# Mutating a minibinder against cyclin-dependent kinase 2-interacting protein

The minibinder covered a largely helical surface of cyclin-dependent kinase 2-interacting protein from Clastoptera arizonana, where aliphatic and aromatic side chains lay beside a loop bearing proline, tyrosine and glutamate.

Target sequence: MNSKDKSTPIGNISNNTSRFSPVSVQESPVKKSVNLTGNVRQVRDCVADLFNLIQEWNSLHLIGCTMLRSISDLKLPSLNDTKVDGGSCYTQPLQLLCNQLDSTCSKLKEIFQKMEIVLKNLSGITKLEQFQNVSKILFLTWQTSQFEKTCQDIVAAYLTELNLKMYVKSNVAHCTTKASLMFHVASWVHQPYIEEYISFKLETMLKETGHR

Starting binder, 93 residues: DDDDDDDDDFDLQLLAGLTEADIEYLREVLLPLVKRMQKRYEAKENGDDDDDDEDIDIFEEIGVSPEDLIERIESKLEQLEKVKKKLKKKKKK

The predicted pose of the binder on its target:
């Protein structure tokens, strides 16, 4: 028995051929409704992608925290000796940790670039809907443009945080005082530009799209 | 009741890299050191040592002042003190 051969939806020929036959086009009122449903699906997919990217960011962030703890453990003993010499604490273990932190930052940058793609996709959907003069609430209470604006706010926060993490990565090994070292670690660990309202914005997007 | 431990435990693992003394030290000396670190570590790559450029904004590409960054970190440290107090109460139960 093959449920695959249900010829009922001949028109739902999902596509492996060159183009939809005119039969699929004959559902024109449904086709307009399908276009709106397609935009809703695209927005929901963008929100899910954004959520998953933030989870990946959080994982990489914590890996960096572990590396900064190890860097701190290596540097703190030598910082008590002297701040005049700067010390010769650039050992092979420290260099390895710094290389790993640099790799983690490269991965964070890749995650951020994917967040920018999600925002670009939402912007494209918003512009398409404006061009088609479709300005309806397609979700619980939001129009597509509210998802774009919310995503823009989130992406802006992550850009600032990424730049701060890049700064920490480049400078933490060169710290010559305990206070300087601890400030770099705190700047990474606490993610000062990813505030609680960013989590609220993400949760609202998830609720609006039915992911919550 | 105060039963929100799952995510708080994760944040507390991050705190394990910073002792209570480290946190207090950061709160008391942070601002002057941020300004000095900003100058000194970028200047070290150039071999320059200058301590009177306190308005250098090392985050000019990101539009963030050292003062703003310090305020945000101080706010997080205050939040961490509240979490530590909640954990002490739970361990007594």
């Amino acid at each position: 028995m093959n449920s695959k051969d249900k010829s009922t939806p001949i028109g739902n020929i999902s596509n492996n051929t060159s183009r939809f036959s005119p039969v699929s086009v004959q559902e024109s009122p449904v086709k307009k409704s399908v276009n709106l449903t397609g935009n809703v699906r695209q927005v929901r997919d963008c929100v899910a992608d954004l959520f998953n990217l933030i989870q990946e960011w959080n994982s990489l962030h914590l890996i960096g925290c572990t590396m900064l703890r190890s860097i701190s453990d290596l540097k703190l003993p030598s910082l008590n000796d002297t701040k005049v010499d700067g010390g010769s604490c650039y050992t092979q273990p420290l260099q390895l940790l710094c290389n790993q932190l640099d790799s983690t930052c490269s991965k964070l940058k890749e995650i951020f670039q994917k967040m920018e793609i999600v925002l670009k996709n939402l912007s494209g959907i918003t512009k398409l809907e404006q061009f088609q003069n479709v300005s309806k609430i397609l979700f619980l209470t939001w129009q597509t443009s509210q998802f774009e604006k919310t995503c823009q706010d989130i992406v802006a926060a992550y850009l600032t945080e990424l730049n701060l993490k890049m700064y920490v990565k480049s400078n933490v090994a060169h710290c010559t005082t305990k206070a300087s070292l601890m400030f770099h670690v705190a700047s990474w660990v606490h993610q000062p530009y990813i505030e609680e309202y960013i989590s609220f914005k993400l949760e609202t997007m998830l609720k609006e799209t039915g992911h919550r | 009741d105060d039963d929100d431990d799952d995510d708080d435990d994760f944040d507390l693992q991050l705190l394990a890299g910073l002792t209570e003394a480290d946190i207090e030290y950061l709160r008391e000396v942070l601002l002057p050191l941020v300004k000095r670190m900003q100058k000194r570590y970028e200047a070290k790559e150039n071999g320059d040592d200058d301590d009177d450029d306190e308005d250098i904004d090392i985050f000019e590409e990101i539009g963030v002042s050292p003062e703003d960054l310090i305020e945000r970190i101080e706010s997080k440290l205050e939040q961490l003190e509240k979490v530590k107090k909640k954990l002490k109460k739970k361990k007594k139960k």

All structures were computed, and the outcomes reflect predicted interface quality, not measured affinity. Every mutation was in the binder, and each mutant was compared with the parent sequence, the best design up to that point.

## F10P, I62R, K76S and L80A

Together, F10P, I62R, K76S and L80A were predicted to weaken binding. In the parent, Phe10 had rested on target Leu62, Ile62 on target Asn163, and Lys76 and Leu80 on target His190. The mutant could not be placed reliably, so the fate of these contacts was unknown.

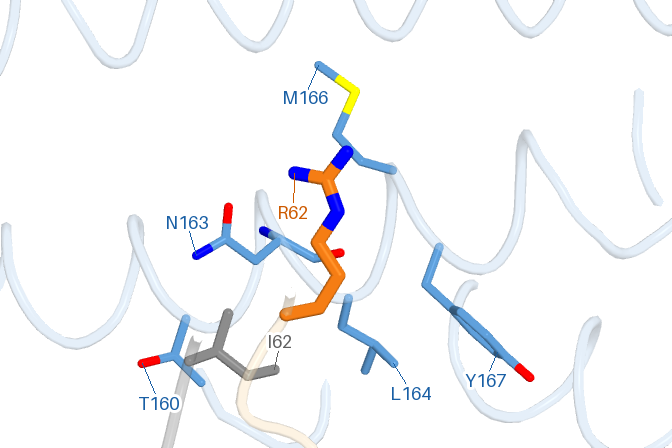
I62R overlaid on the parent pose near target Asn163 and Tyr167, with the old side chain gray, the new one orange and target residues blue. In every panel, a dashed line is a polar contact in that particular model; the description keeps to bonds found in a majority of the models.

## Y41I and R72F

Weaker binding was also predicted for Y41I with R72F. Binder Tyr41 had no steady contact, but Arg72 had lain against target Pro192 and Tyr193, hydrogen-bonded to that proline's backbone and formed a salt bridge with target Glu195. Phenylalanine can supply neither polar interaction, which may explain why no dependable pose emerged.

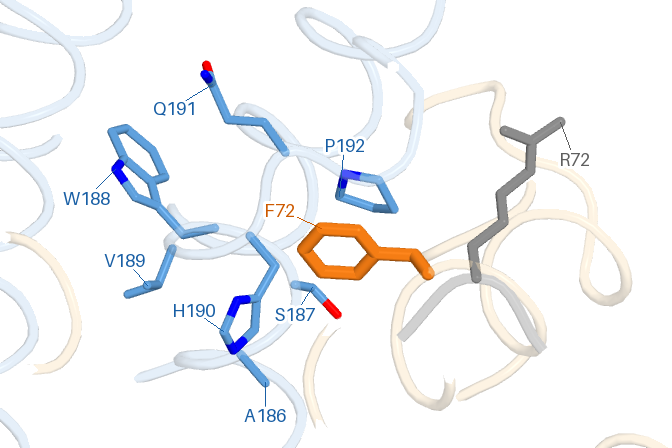
R72F overlaid on the parent pose near target His190 and Pro192.

## L14F, G17W, Y41A and L80S

L14F, G17W, Y41A and L80S left predicted binding about the same. Binder position 14 traded target Leu62 for target Cys65, Arg69 and Val189, and binder Trp17 reached target Ser72 and Val185. Lost packing on target His190 and Ala186 may have offset these gains, and the parent sequence was kept.

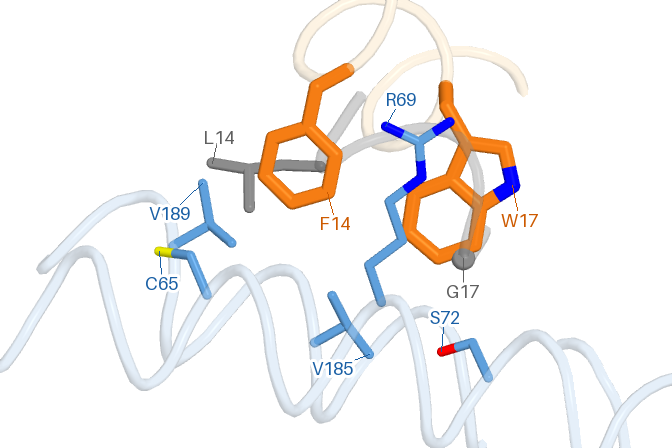
L14F and G17W near target Cys65, Arg69 and Val185, with the parent overlaid on the mutant pose.

## I58W and Q79Y

The pair I58W and Q79Y was predicted to weaken binding. Binder Ile58 had leaned on target Tyr167, while binder Gln79 only grazed target Glu196. Tryptophan may have been too bulky, but the mutant's placement was too uncertain to tell.

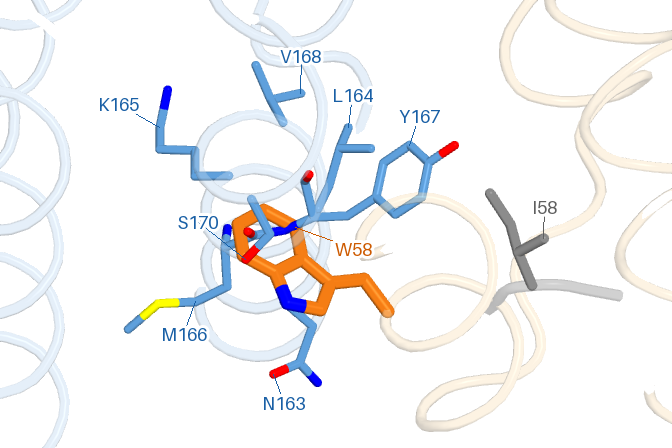
I58W overlaid on the parent pose near target Leu164 and Tyr167.

## D22E, F59M, I62T and R72F

Predicted binding weakened with D22E, F59M, I62T and R72F. The first three positions had contacted target Met182, Tyr167 and Asn163, respectively, and the last mutation again removed the charge facing target Glu195. No reliable structure showed which mattered.

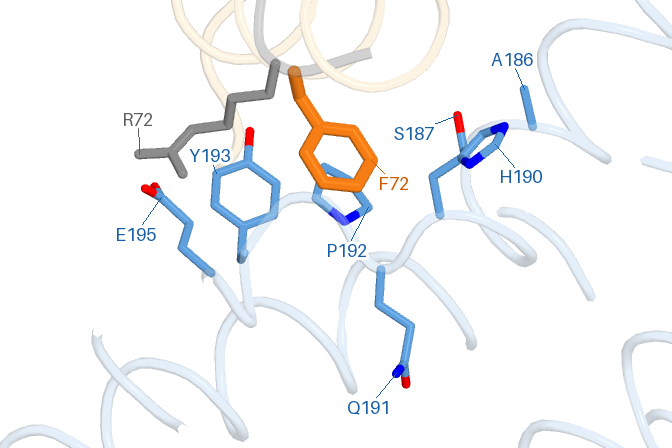
R72F overlaid on the parent pose near target Pro192, Tyr193 and Glu195.

## M37L and L69F

M37L with L69F made little difference to predicted binding and was not carried forward. Binder Phe69 kept leucine's contacts with target Leu164, Phe183 and Pro192 and added target Tyr193, while binder Leu37 brushed target Phe183. The pose shifted, extending the packing of binder Ile58 but costing other contacts, including the hydrogen bond from binder Asp68 to target Tyr193.

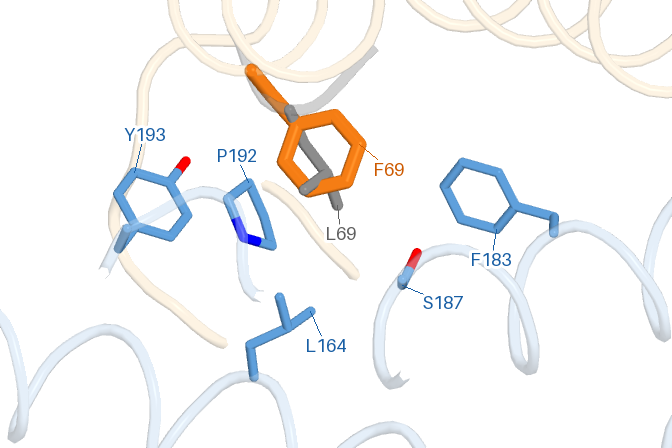
L69F among target Leu164, Phe183, Pro192 and Tyr193.

## V64L, L69I and R72D

Combining V64L, L69I and R72D was predicted to weaken binding, and left the pose unresolved. Binder Val64 had touched target Tyr193, and binder Leu69 the hydrophobic patch around target Phe183. Both stayed aliphatic, making the charge reversal opposite target Glu195 the likelier cause.

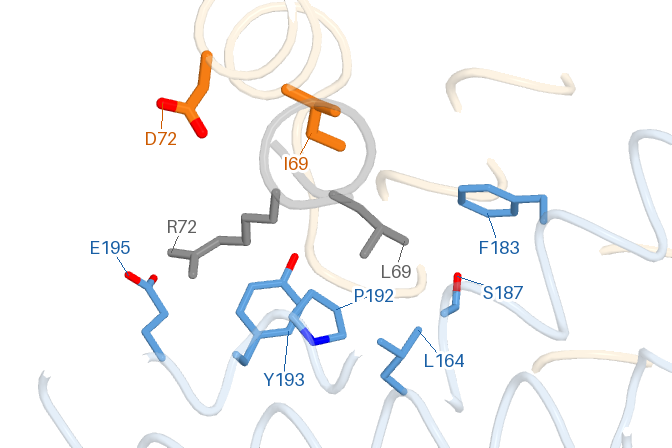
L69I and R72D overlaid on the parent pose near target Phe183 and Glu195.

## K44Q and R72P

The K44Q and R72P mutant was expected to bind more weakly. Binder Lys44 had no lasting target contact. Proline lacks arginine's polar groups and may also have distorted the binder's third helix, although no trustworthy pose confirmed this.

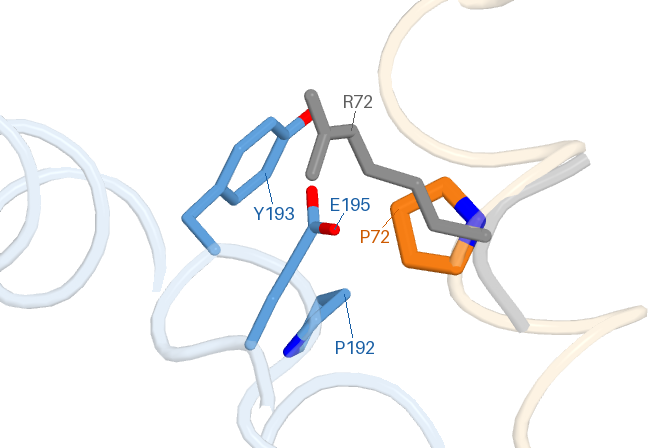
R72P overlaid on the parent pose near target Pro192, Tyr193 and Glu195.

## L15V, L30Y and R72Y

L15V, L30Y and R72Y weakened predicted binding and left the binder's placement doubtful. Binder Leu15 had no steady partner, whereas Leu30 had sat against target Phe183. A larger, more polar ring there could have contributed, as could the missing arginine.

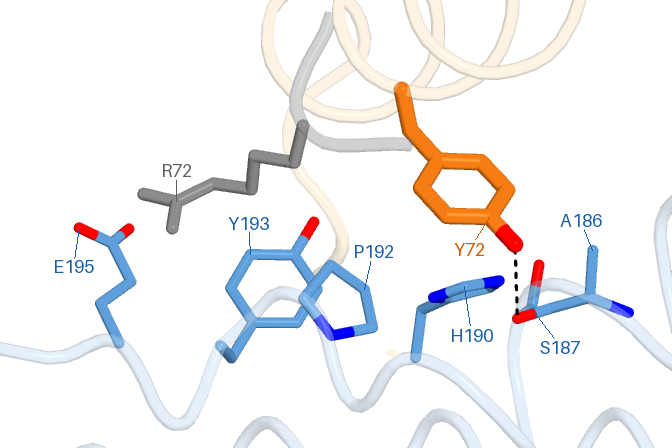
R72Y near target Pro192, Tyr193 and Glu195.

## D68Q and Q79R

For D68Q with Q79R, the prediction was weaker binding. Binder Asp68 had hydrogen-bonded to target Tyr193. Yet glutamine can also form hydrogen bonds, and binder Arg79 might have paired with target Glu196, so without a credible pose the result went unexplained.

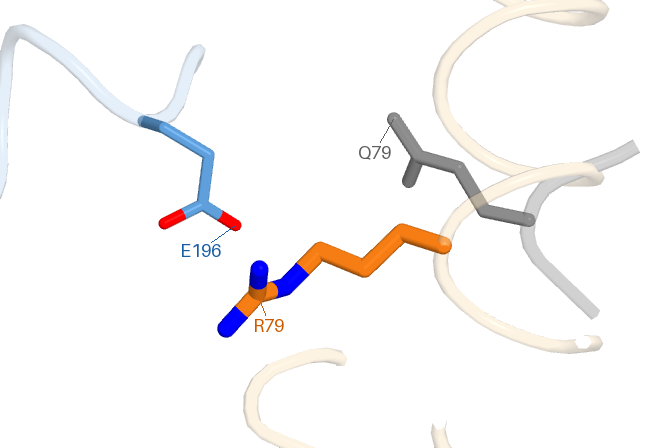
Q79R beside target Glu196.

## L26I, V34L, I58L and R72Y

L26I, V34L, I58L and R72Y were predicted to weaken binding, with no settled pose. Binder Leu26 had covered target Met182 and Ala186, and binder Ile58 target Tyr167. The three aliphatic exchanges were conservative, so suspicion again fell on losing binder Arg72.

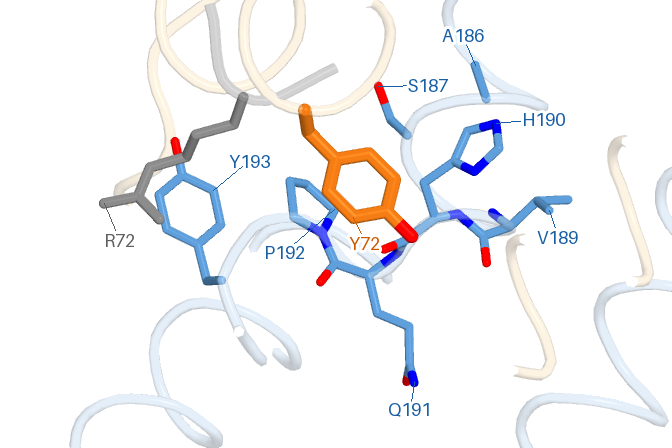
R72Y overlaid on the parent pose near target Pro192 and Tyr193.

## M37H, I58W and I62T

Modelled binding weakened with M37H, I58W and I62T, even though binder Arg72 remained. The two isoleucines had met target Tyr167 and Asn163. A bulky indole and a small polar threonine may have fitted poorly there, but the complex could not be modelled with confidence.

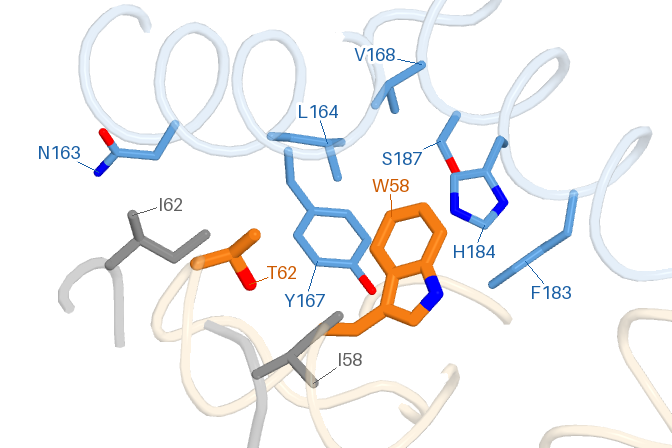
I58W and I62T near target Asn163, Tyr167 and Phe183.

## V34M and L69H

V34M and L69H were predicted to strengthen binding, and both entered the parent sequence. Binder Met34 reached target Phe183, where valine had made no steady contact. Like leucine, binder His69 packed against target Leu164 and Phe183, but it left target Pro192 and hydrogen-bonded to target Ser187 and Tyr193.

Histidine plausibly suited this hydrophobic patch edged with hydroxyls, offering polar ring atoms that leucine, isoleucine and phenylalanine lack. Neither mutation was tested alone, however.

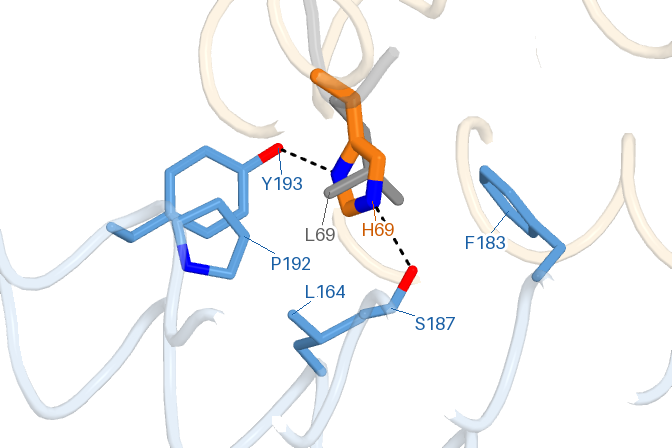
L69H among target Leu164, Phe183, Ser187 and Tyr193.

## L14M, L26N, I58F and I62M

Stronger binding was predicted for L14M, L26N, I58F and I62M, and all four were kept. Binder Phe58 retained isoleucine's contacts with target Leu164, Tyr167 and Phe183 and added target His184. Binder Met62 stayed on target Asn163 and Leu164 while exchanging target Tyr193 for Tyr167.

Binder Met14 and Asn26 made only glancing contacts. The gain may therefore have come from fuller packing around target Tyr167, or from a new hydrogen bond between binder Lys76 and the backbone of target Gln191.

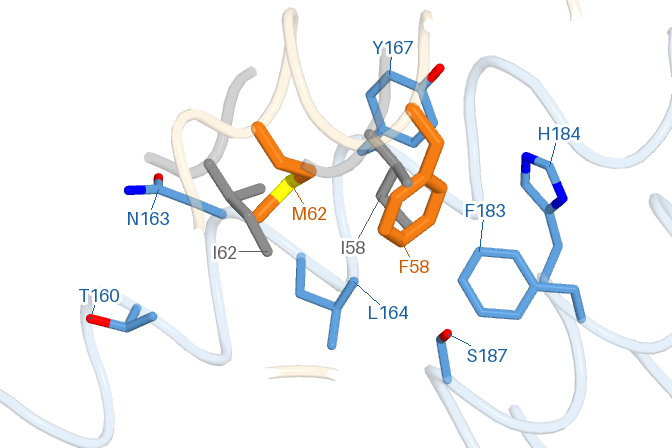
I58F and I62M near target Leu164, Tyr167, Phe183 and His184.

## L15Y, L18F and S75K

L15Y, L18F and S75K were predicted to strengthen binding greatly, giving a new parent sequence. Unlike the leucine it replaced, binder Tyr15 lay against target Val189 and His190 and hydrogen-bonded to that histidine. Binder Phe18 covered both residues, where leucine had reached only the valine.

Binder Lys75 merely skimmed target Glu195, while binder Met14 settled onto target Asn58 and His61. The two aromatic rings may thus have anchored the binder's loop.

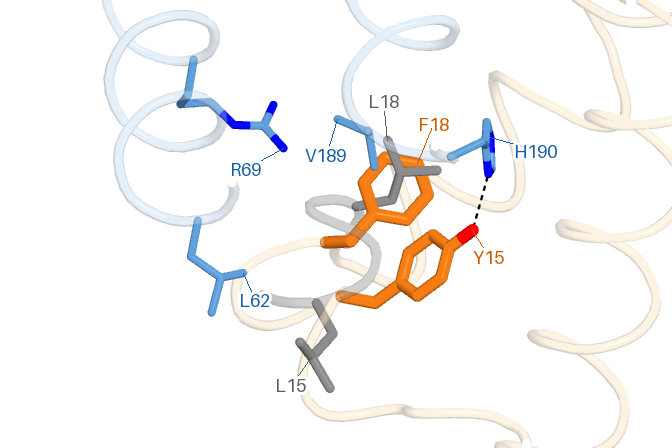
L15Y and L18F near target Val189 and His190.

## F58D, D68E and R72M

F58D, D68E and R72M sharply weakened predicted binding. Binder Asp58 lost the ring's packing against target Leu164, Tyr167 and Phe183, and binder Glu68 made no steady contact. Binder Met72 still touched target Pro192 and Glu195, but without the hydrogen bond or salt bridge. Both hydrophobic and polar losses probably counted.

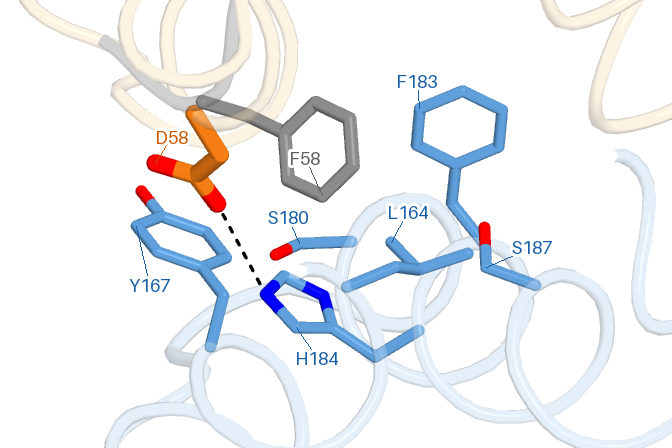
F58D near target Tyr167, Ser180, Phe183 and His184.

## M34W, M62F and R72F

Much weaker binding was predicted for M34W, M62F and R72F, with no reliable placement. Rigid rings replaced the flexible methionines that had fitted against target Phe183 and around target Leu164. Crowding may have compounded the loss of the arginine's polar bonds.

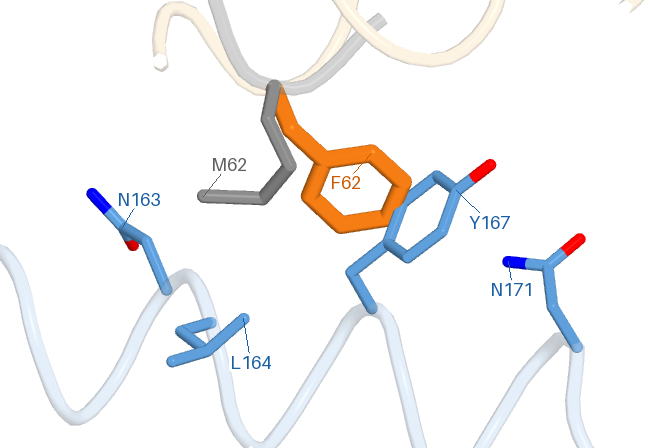
M62F overlaid on the parent pose near target Asn163, Leu164 and Tyr167.

## The final design and the target's preferences

The best design carried L14M, L15Y, L18F, L26N, V34M, I58F, I62M, L69H and S75K. Its interface was confidently modelled, and its predicted binding was far stronger than at the start.

Final sequence: DDDDDDDDDFDLQMYAGFTEADIEYNREVLLPLMKRMQKRYEAKENGDDDDDDEDIDFFEEMGVSPEDHIERIEKKLEQLEKVKKKLKKKKKK

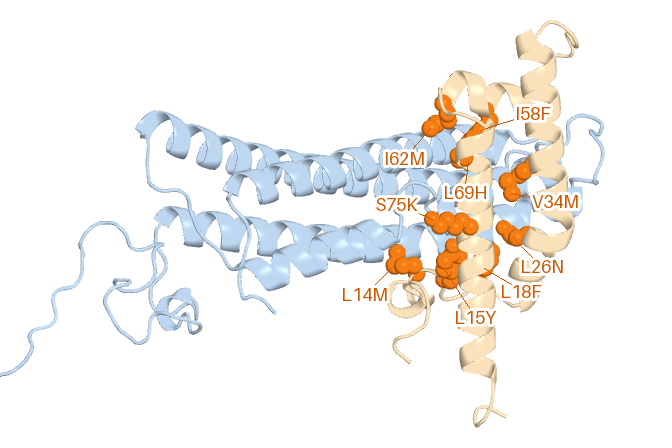
The final complex, with the target pale blue, the binder pale orange and the mutated side chains as orange spheres.

The predictions favored hydrophobic cover for target Leu164, Tyr167 and Phe183, supplied by binder Phe58 and the flexible Met34 and Met62. Alongside them, binder His69 combined packing with hydrogen bonds to target Ser187 and Tyr193. Aromatic residues at binder positions 15 and 18 suited target Val189 and His190, while the long, basic Arg72 and Lys76 of the binder engaged the target loop's backbone, the arginine also pairing with target Glu195.

The predictions went against every mutant that replaced binder Arg72. They also disfavored mutants with tryptophan or aspartate at binder position 58, or arginine, threonine or phenylalanine at 62. Because mutations always came in groups, these single-position preferences remained inferences.